User: The target is a carrier domain-containing protein from Candidatus Woesebacteria.

Target sequence: MLQKKPELNQKILSMLANQLGIESDDITTDDSFAQDLHMSSIDLADFAHTLEDTGFAITPEDISKFATVGELTEFLTMDDGV

Starting minibinder: SEYIREAIEELLRGEPTEEAMRLIEELADLAMEEKTEEAKRYLYILIILMRYFEDRILGPRYGERLRRRIRRRRRRQ

Predicted complex (target, then binder):
Amino acid sequence: MLQKKPELNQKILSMLANQLGIESDDITTDDSFAQDLHMSSIDLADFAHTLEDTGFAITPEDISKFATVGELTEFLTMDDGV
Amino acid sequence: SEYIREAIEELLRGEPTEEAMRLIEELADLAMEEKTEEAKRYLYILIILMRYFEDRILGPRYGERLRRRIRRRRRRQ
């Protein structure tokens, strides 16, 4: 479980970087989608759609709750299993 | 939601323009706030439409411009 969480986190960062046309090293957990990455609501919804297609439990409607990369990755990598 | 539907139909008839992309952004904001099944469907359509307009207007160089802005901010460690 702990090992899978870092791998999922890196996967999410790689997917975001790919969509933005940048490298994952350019993104930090404190980065704001709007302020630091310059993503509009439609950009963020587009990313959510990509995540959803990959199998993450998120929708374009729900992703606006998260202001920063770290907030989103914590949500997506949280696995209570039970 | 009828407003969003009618606006989408108008966008589909029109030309890809920067003004059209701004309208898509506004419609996406409205659809996210509406929180109905109909609005969710419109949001998916808006995503696809924006991808199409961005391809026509901005081309493959969009990510490169964003990367330059981000690199200016990343001077840590």
């Amino acid at each position: 479980m702990l090992q899978k969480k870092p791998e999922l986190n890196q996967k999410i960062l790689s997917m975001l970087a790919n969509q933005l046309g940048i490298e994952s090293d350019d993104i930090t957990t404190d980065d704001s989608f709007a302020q630091d990455l310059h993503m509009s609501s439609i950009d963020l919804a587009d990313f959510a759609h990509t995540l959803e297609d990959t199998g993450f439990a998120i929708t374009p409607e729900d992703i606006s709750k998260f202001a920063t990369v770290g907030e989103l990755t914590e949500f997506l990598t949280m696995d209570d299993g039970v | 939601s009828e407003y969003i539907r009618e606006a989408i139909e108008e966008l589909l008839r029109g030309e890809p323009t920067e003004e059209a992309m701004r309208l898509i952004e506004e419609l996406a904001d409205l659809a996210m706030e509406e929180k109905t099944e109909e609005a969710k469907r419109y949001l998916y359509i808006l995503i696809i439409l924006m991808r199409y307009f961005e391809d026509r207007i901005l081309g493959p160089r969009y990510g490169e411009r964003l990367r330059r802005r981000i690199r200016r901010r990343r001077r840590r460690q």

Expert: All structures and binding effects discussed here are computed by a model, not measured.

User: What happens when the binder gets p.Asp29Ile, p.Lys35Gln, p.Leu43Glu and p.Ile47Leu?

Expert: This mutant is predicted to bind far more weakly than the starting design, our reference. There, Asp29 hydrogen-bonds to target Ser41, Lys35 touches target Glu61, and Leu43 and Ile47 in helix 3 rest on target Ala45 and Pro60. Putting a charge on that nonpolar patch may be costly, but the mutant has no reliable pose to check.

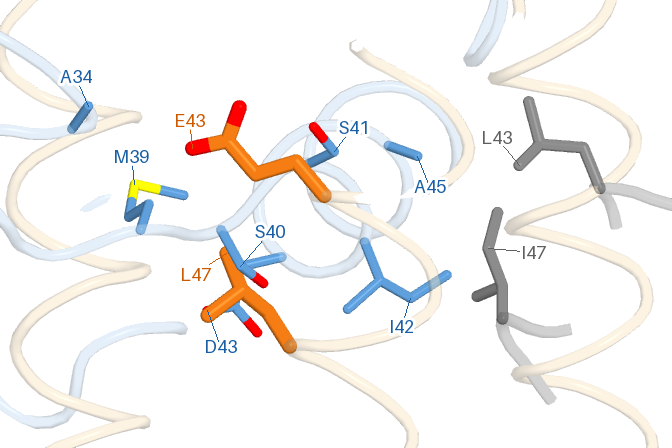
p.Ile47Leu and p.Leu43Glu overlaid on the reference pose near target Ile42 and Ala45, with old side chains gray, new ones orange and target residues blue. The close-ups each come from a single predicted structure, whose polar contacts are dashed; only those that persist from model to model count as bonds in the text.

User: And p.Asp29Asn, p.Leu43Phe, p.Tyr44Leu and p.Gly63Tyr?

Expert: They are expected to hurt greatly, and the placement becomes uncertain. In the reference, Tyr44 in helix 3 lies against target His49 and Pro60 and hydrogen-bonds to target Glu52. Leucine cannot make that bond, though any of the four mutations could contribute.

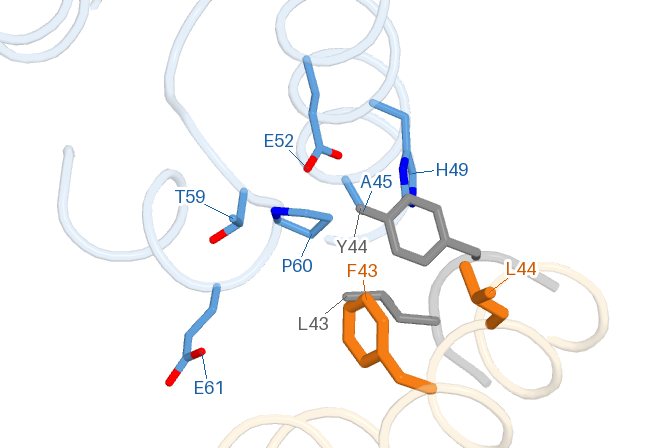
p.Leu43Phe and p.Tyr44Leu with target His49, Glu52 and Pro60.

User: What about p.Thr17Asn?

Expert: Predicted binding is essentially unchanged, so the reference stays. Neither side chain at this loop position keeps contact with the target. Binder Leu66 loses touch with target His38, at no apparent cost.

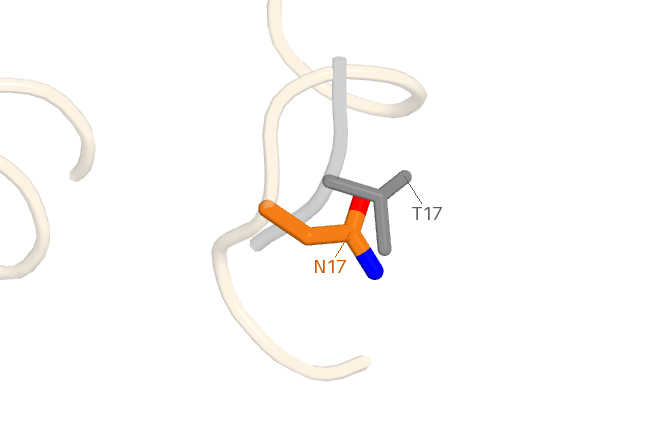
p.Thr17Asn, with no target residue near enough to draw.

User: How do p.Tyr44Met and p.Leu66Phe fare?

Expert: The pair is predicted to bind more weakly, without a dependable pose. Methionine lacks Tyr44's ring and hydroxyl, while phenylalanine adds bulk in helix 4, where Leu66 meets target Leu20 and His38. Either could matter.

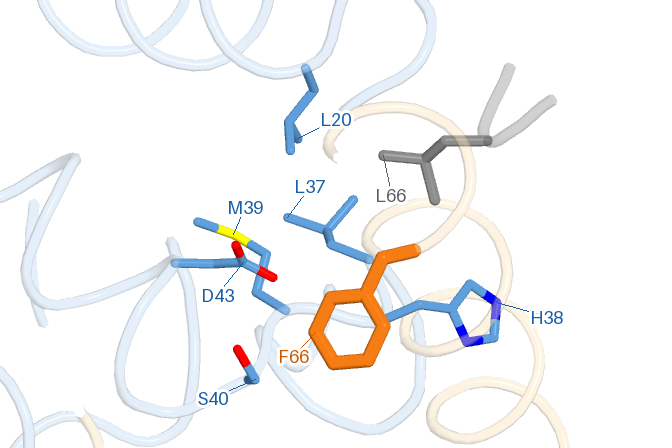
p.Leu66Phe overlaid on the reference pose near target Leu20 and His38.

User: What of p.Glu25Asp, p.Leu43Tyr, p.Met50Tyr and p.Arg67Asp?

Expert: Together they are expected to hurt badly. In the reference, Glu25 grazes target Ser40 and Ile42, Met50 rests on Ile42, and Arg67 on target Ile22. Tyrosine might crowd Leu43's site, but the model cannot place this mutant, and no single cause stands out.

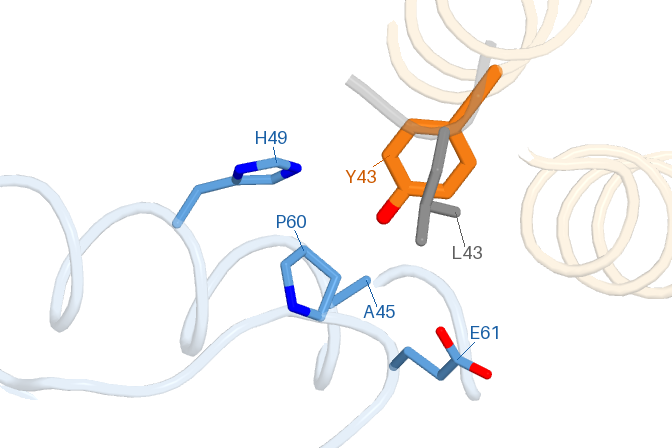
p.Leu43Tyr with target Ala45, His49, Pro60 and Glu61.

User: And p.Glu25Asp, p.Ala28Thr, p.Lys35Asp and p.Arg69Leu?

Expert: Much weaker binding is predicted. The mutations alter Ala28 in helix 2, which sits on target Ile42, reverse a charge beside target Glu61, and replace the arginine touching target His38. With the pose unresolved, the contacts cannot explain the loss.

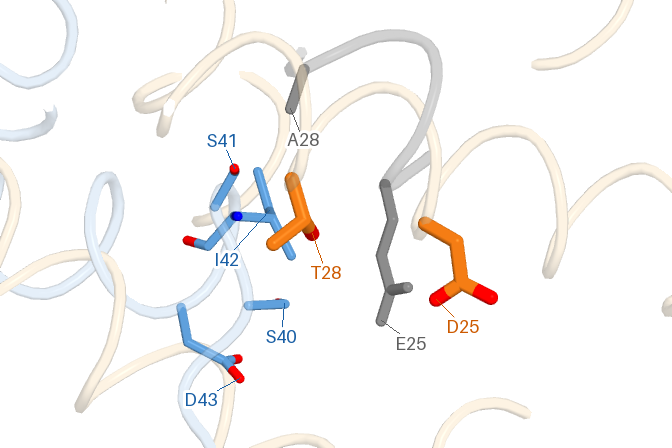
p.Glu25Asp and p.Ala28Thr overlaid on the reference pose near target Ser40, Ser41 and Ile42.

User: What does p.Met50Tyr do alone?

Expert: It is expected to help greatly, and this mutant becomes the reference. Like methionine, the tyrosine in helix 3 lies against target Ile42, and its broad, rigid ring may cover that side chain better. Binder Glu25 now also meets Ile42, and binder Arg73 hydrogen-bonds to the backbone of target Asp36. Its earlier companions evidently masked the benefit.

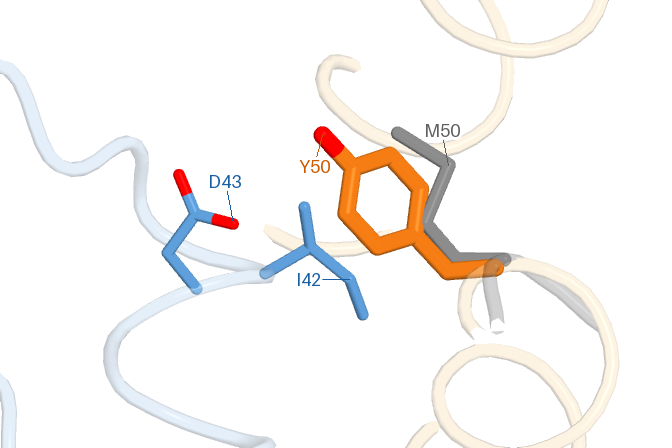
p.Met50Tyr with target Ile42 and Asp43.

User: With Tyr50 in place, what about p.Ala28Thr, p.Asp29Glu, p.Tyr44Glu and p.Ile47Leu?

Expert: This mutant is predicted to bind far more weakly and has no settled pose. Glu44 would replace a hydrogen bond to target Glu52 with likely repulsion. Leu47 also reshapes a central contact with target Ala45, Asp46, His49 and Pro60. Neither effect is isolated.

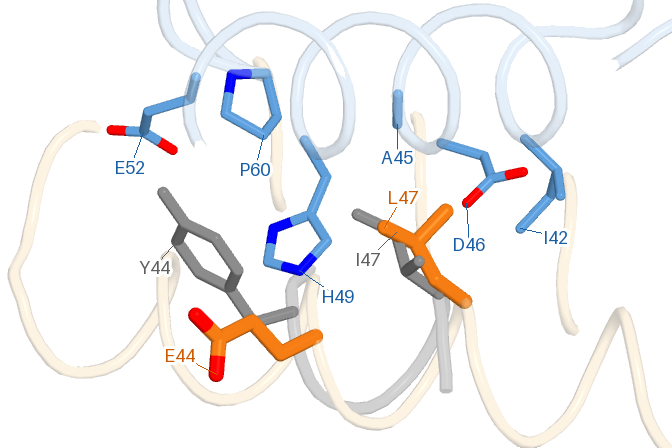
p.Ile47Leu and p.Tyr44Glu with target Asp46, His49, Glu52 and Pro60.

User: And p.Tyr44Phe?

Expert: It is expected to hurt severely. Only a hydroxyl is removed, yet the ring loses steady contact with target His49, Glu52 and Pro60. Binder Lys40 also loses its salt bridge to target Glu61, and although Ile47 picks up target Ile42, Glu25 lets go of it. The hydrogen bond to Glu52 probably anchors this part of helix 3.

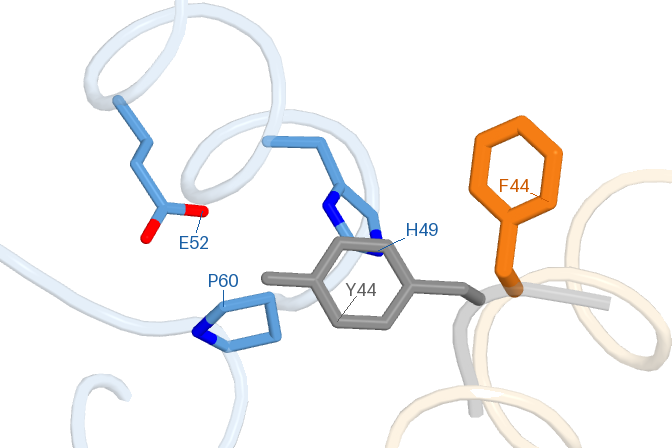
p.Tyr44Phe with target His49, Glu52 and Pro60.

User: How about p.Ala28Arg?

Expert: The prediction is much weaker binding, with no trustworthy placement. Ala28 sits directly against target Ile42, so a long, charged side chain probably does not fit.

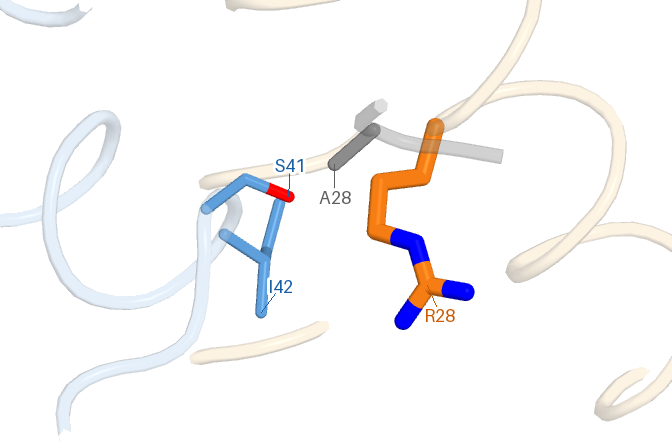
p.Ala28Arg with target Ser41 and Ile42.

User: What does p.Arg67Leu do?

Expert: It is expected to hurt. Leucine in helix 4 still touches target Ile22 and adds target Asp26, but loses arginine's hydrogen bond to the backbone of target Gly21. This acidic loop seems to prefer a positive hydrogen-bond donor.

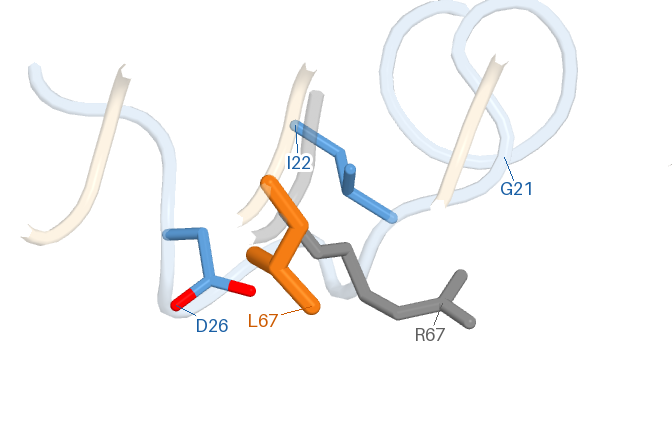
p.Arg67Leu with target Gly21, Ile22 and Asp26.

User: And p.Lys40Tyr, p.Tyr62Leu, p.Gly63Thr and p.Arg69Leu?

Expert: Binding is predicted to be far weaker, and the pose is uncertain. Tyrosine cannot keep Lys40's salt bridge from helix 3 to target Glu61, one plausible cost. In helix 4, Tyr62 and Gly63 only brush the target, while Arg69 touches its His38.

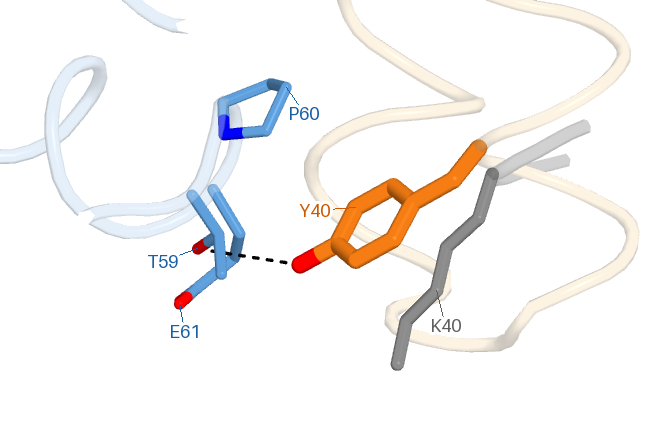
p.Lys40Tyr with target Thr59, Pro60 and Glu61.

User: What about p.Met32Gln with p.Leu66Phe?

Expert: These are expected to hurt substantially, leaving no clear pose. Glutamine is more polar than Met32, which reaches from helix 2 to target Ser41 and Ala45. Phenylalanine may crowd target Leu20 and Ile22, but it has not been tried alone.

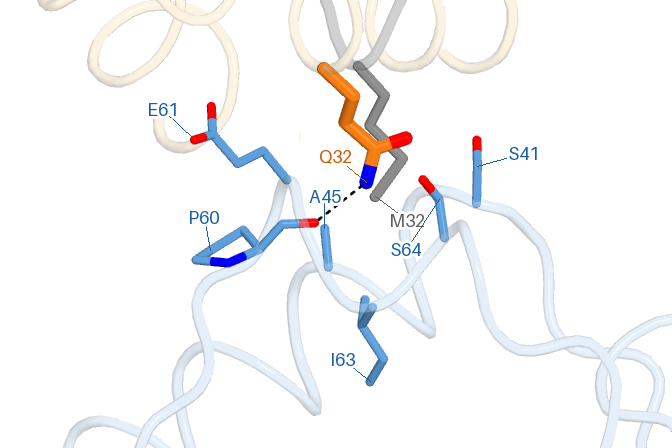
p.Met32Gln with target Ser41, Ala45 and Pro60.

User: And p.Ala28Thr with p.Tyr62Arg?

Expert: This mutant is predicted to bind more tightly and becomes the reference. Thr28 keeps target Ile42 and also reaches target Ser41, while Arg62 turns a glancing contact into a salt bridge with target Asp43. Binder Met32 leaves Ser41, and Leu43 leaves target Ala45. Either mutation could supply the gain.

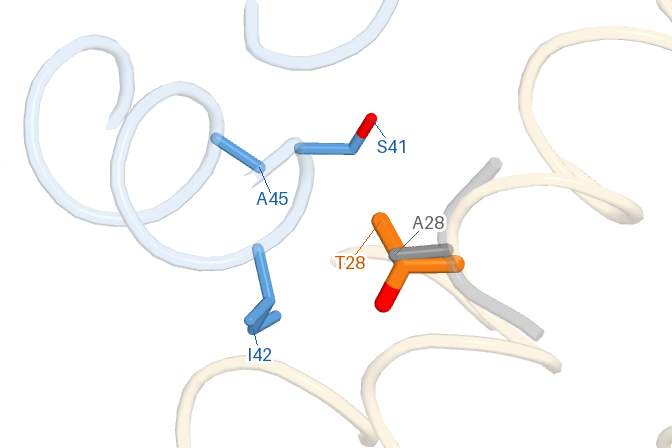
p.Ala28Thr with target Ser41, Ile42 and Ala45.

User: What of p.Lys40Phe, p.Leu46Lys, p.Arg69Leu and p.Arg74Gln?

Expert: They are expected to hurt greatly, and the model finds no convincing pose. Lys40 can no longer pair with target Glu61, nor Arg74 with target Asp31. Lys46 also puts a charge near target Ile42. These possible costs cannot be separated.

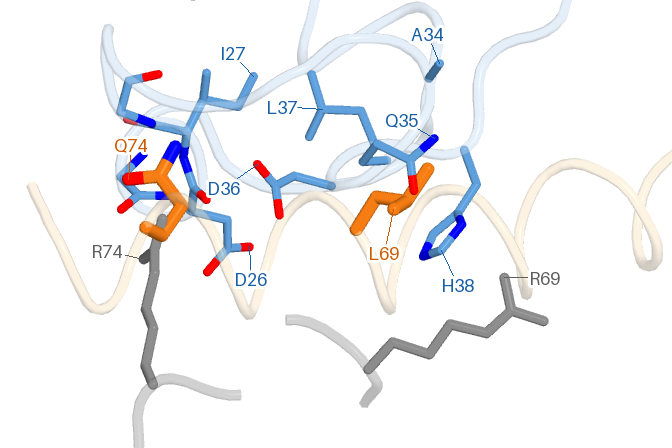
p.Arg74Gln and p.Arg69Leu overlaid on the reference pose near target Asp26, Asp36 and His38.

User: How about p.Thr28Ser, p.Asp29Gly, p.Leu46Pro and p.Glu54Asp?

Expert: Far weaker binding is predicted, again with uncertain placement. Serine offers target Ile42 less surface, and glycine drops the hydrogen bond to target Ser41. Glycine and proline may also destabilize helices 2 and 3, while Asp54 keeps a negative charge near target Asp43 and Asp46.

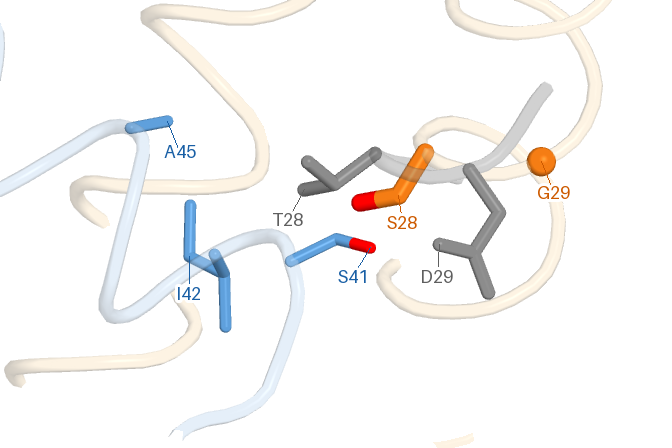
p.Thr28Ser and p.Asp29Gly with target Ser41, Ile42 and Ala45.

User: And p.Glu25Asp, p.Glu33Asn, p.Lys35Asp and p.Glu54Lys?

Expert: The set is expected to help and is carried forward. The shorter Asp25 in helix 2 hydrogen-bonds to target Ser40 and the backbone of Ser41 and Ile42. Lys54 in helix 3 replaces like-charge proximity with a salt bridge to target Asp46, where binder Tyr50 and Arg51 also gain contacts. Asn33 has no steady target contact, and Asp35 sits near the like-charged target Glu61, so not every mutation need be useful.

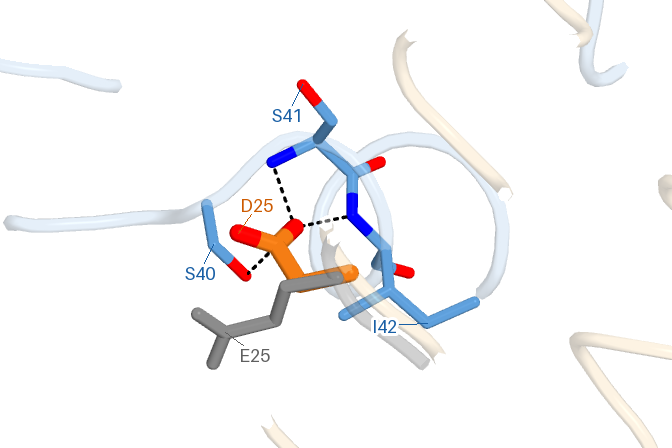
p.Glu25Asp with target Ser40, Ser41 and Ile42.

User: Which design is best overall?

Expert: That last mutant, which is predicted to bind far more tightly than the start, in a confidently modelled pose. It carries p.Glu25Asp, p.Ala28Thr, p.Glu33Asn, p.Lys35Asp, p.Met50Tyr, p.Glu54Lys and p.Tyr62Arg.

Final sequence: SEYIREAIEELLRGEPTEEAMRLIDELTDLAMNEDTEEAKRYLYILIILYRYFKDRILGPRRGERLRRRIRRRRRRQ

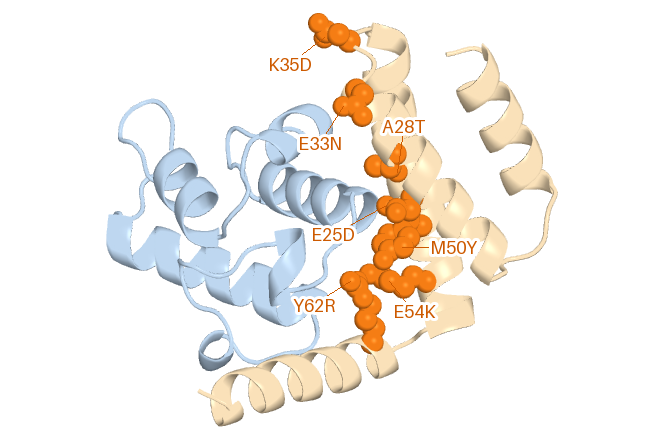
The final complex, with the target pale blue, the binder pale orange and side chains that differ from the start as orange spheres.

User: What does this target want from a binder?

Expert: The predictions favor covering target Ile42 with binder Ile24, a small residue such as Thr28, and Tyr50, the clearest single gain. Binder Met32, Leu43 and Ile47 supply nonpolar contact around target Ala45 and Pro60, and Tyr44 appears to need its hydroxyl for target Glu52.

Around that core, the favored design offers Asp25 to the target's Ser40 and neighboring backbone, and positive side chains to its acids: Lys40 to Glu61, and Arg51 and Lys54 to Asp46. Arg62 is less certain, since its salt bridge does not persist in the final model.

The predictions argue against phenylalanine at binder position 44, arginine at 28 and leucine at 67. Replacing Lys40, Leu43, Ile47, Leu66 or Arg69 also looks risky, though that evidence comes only from combined mutations.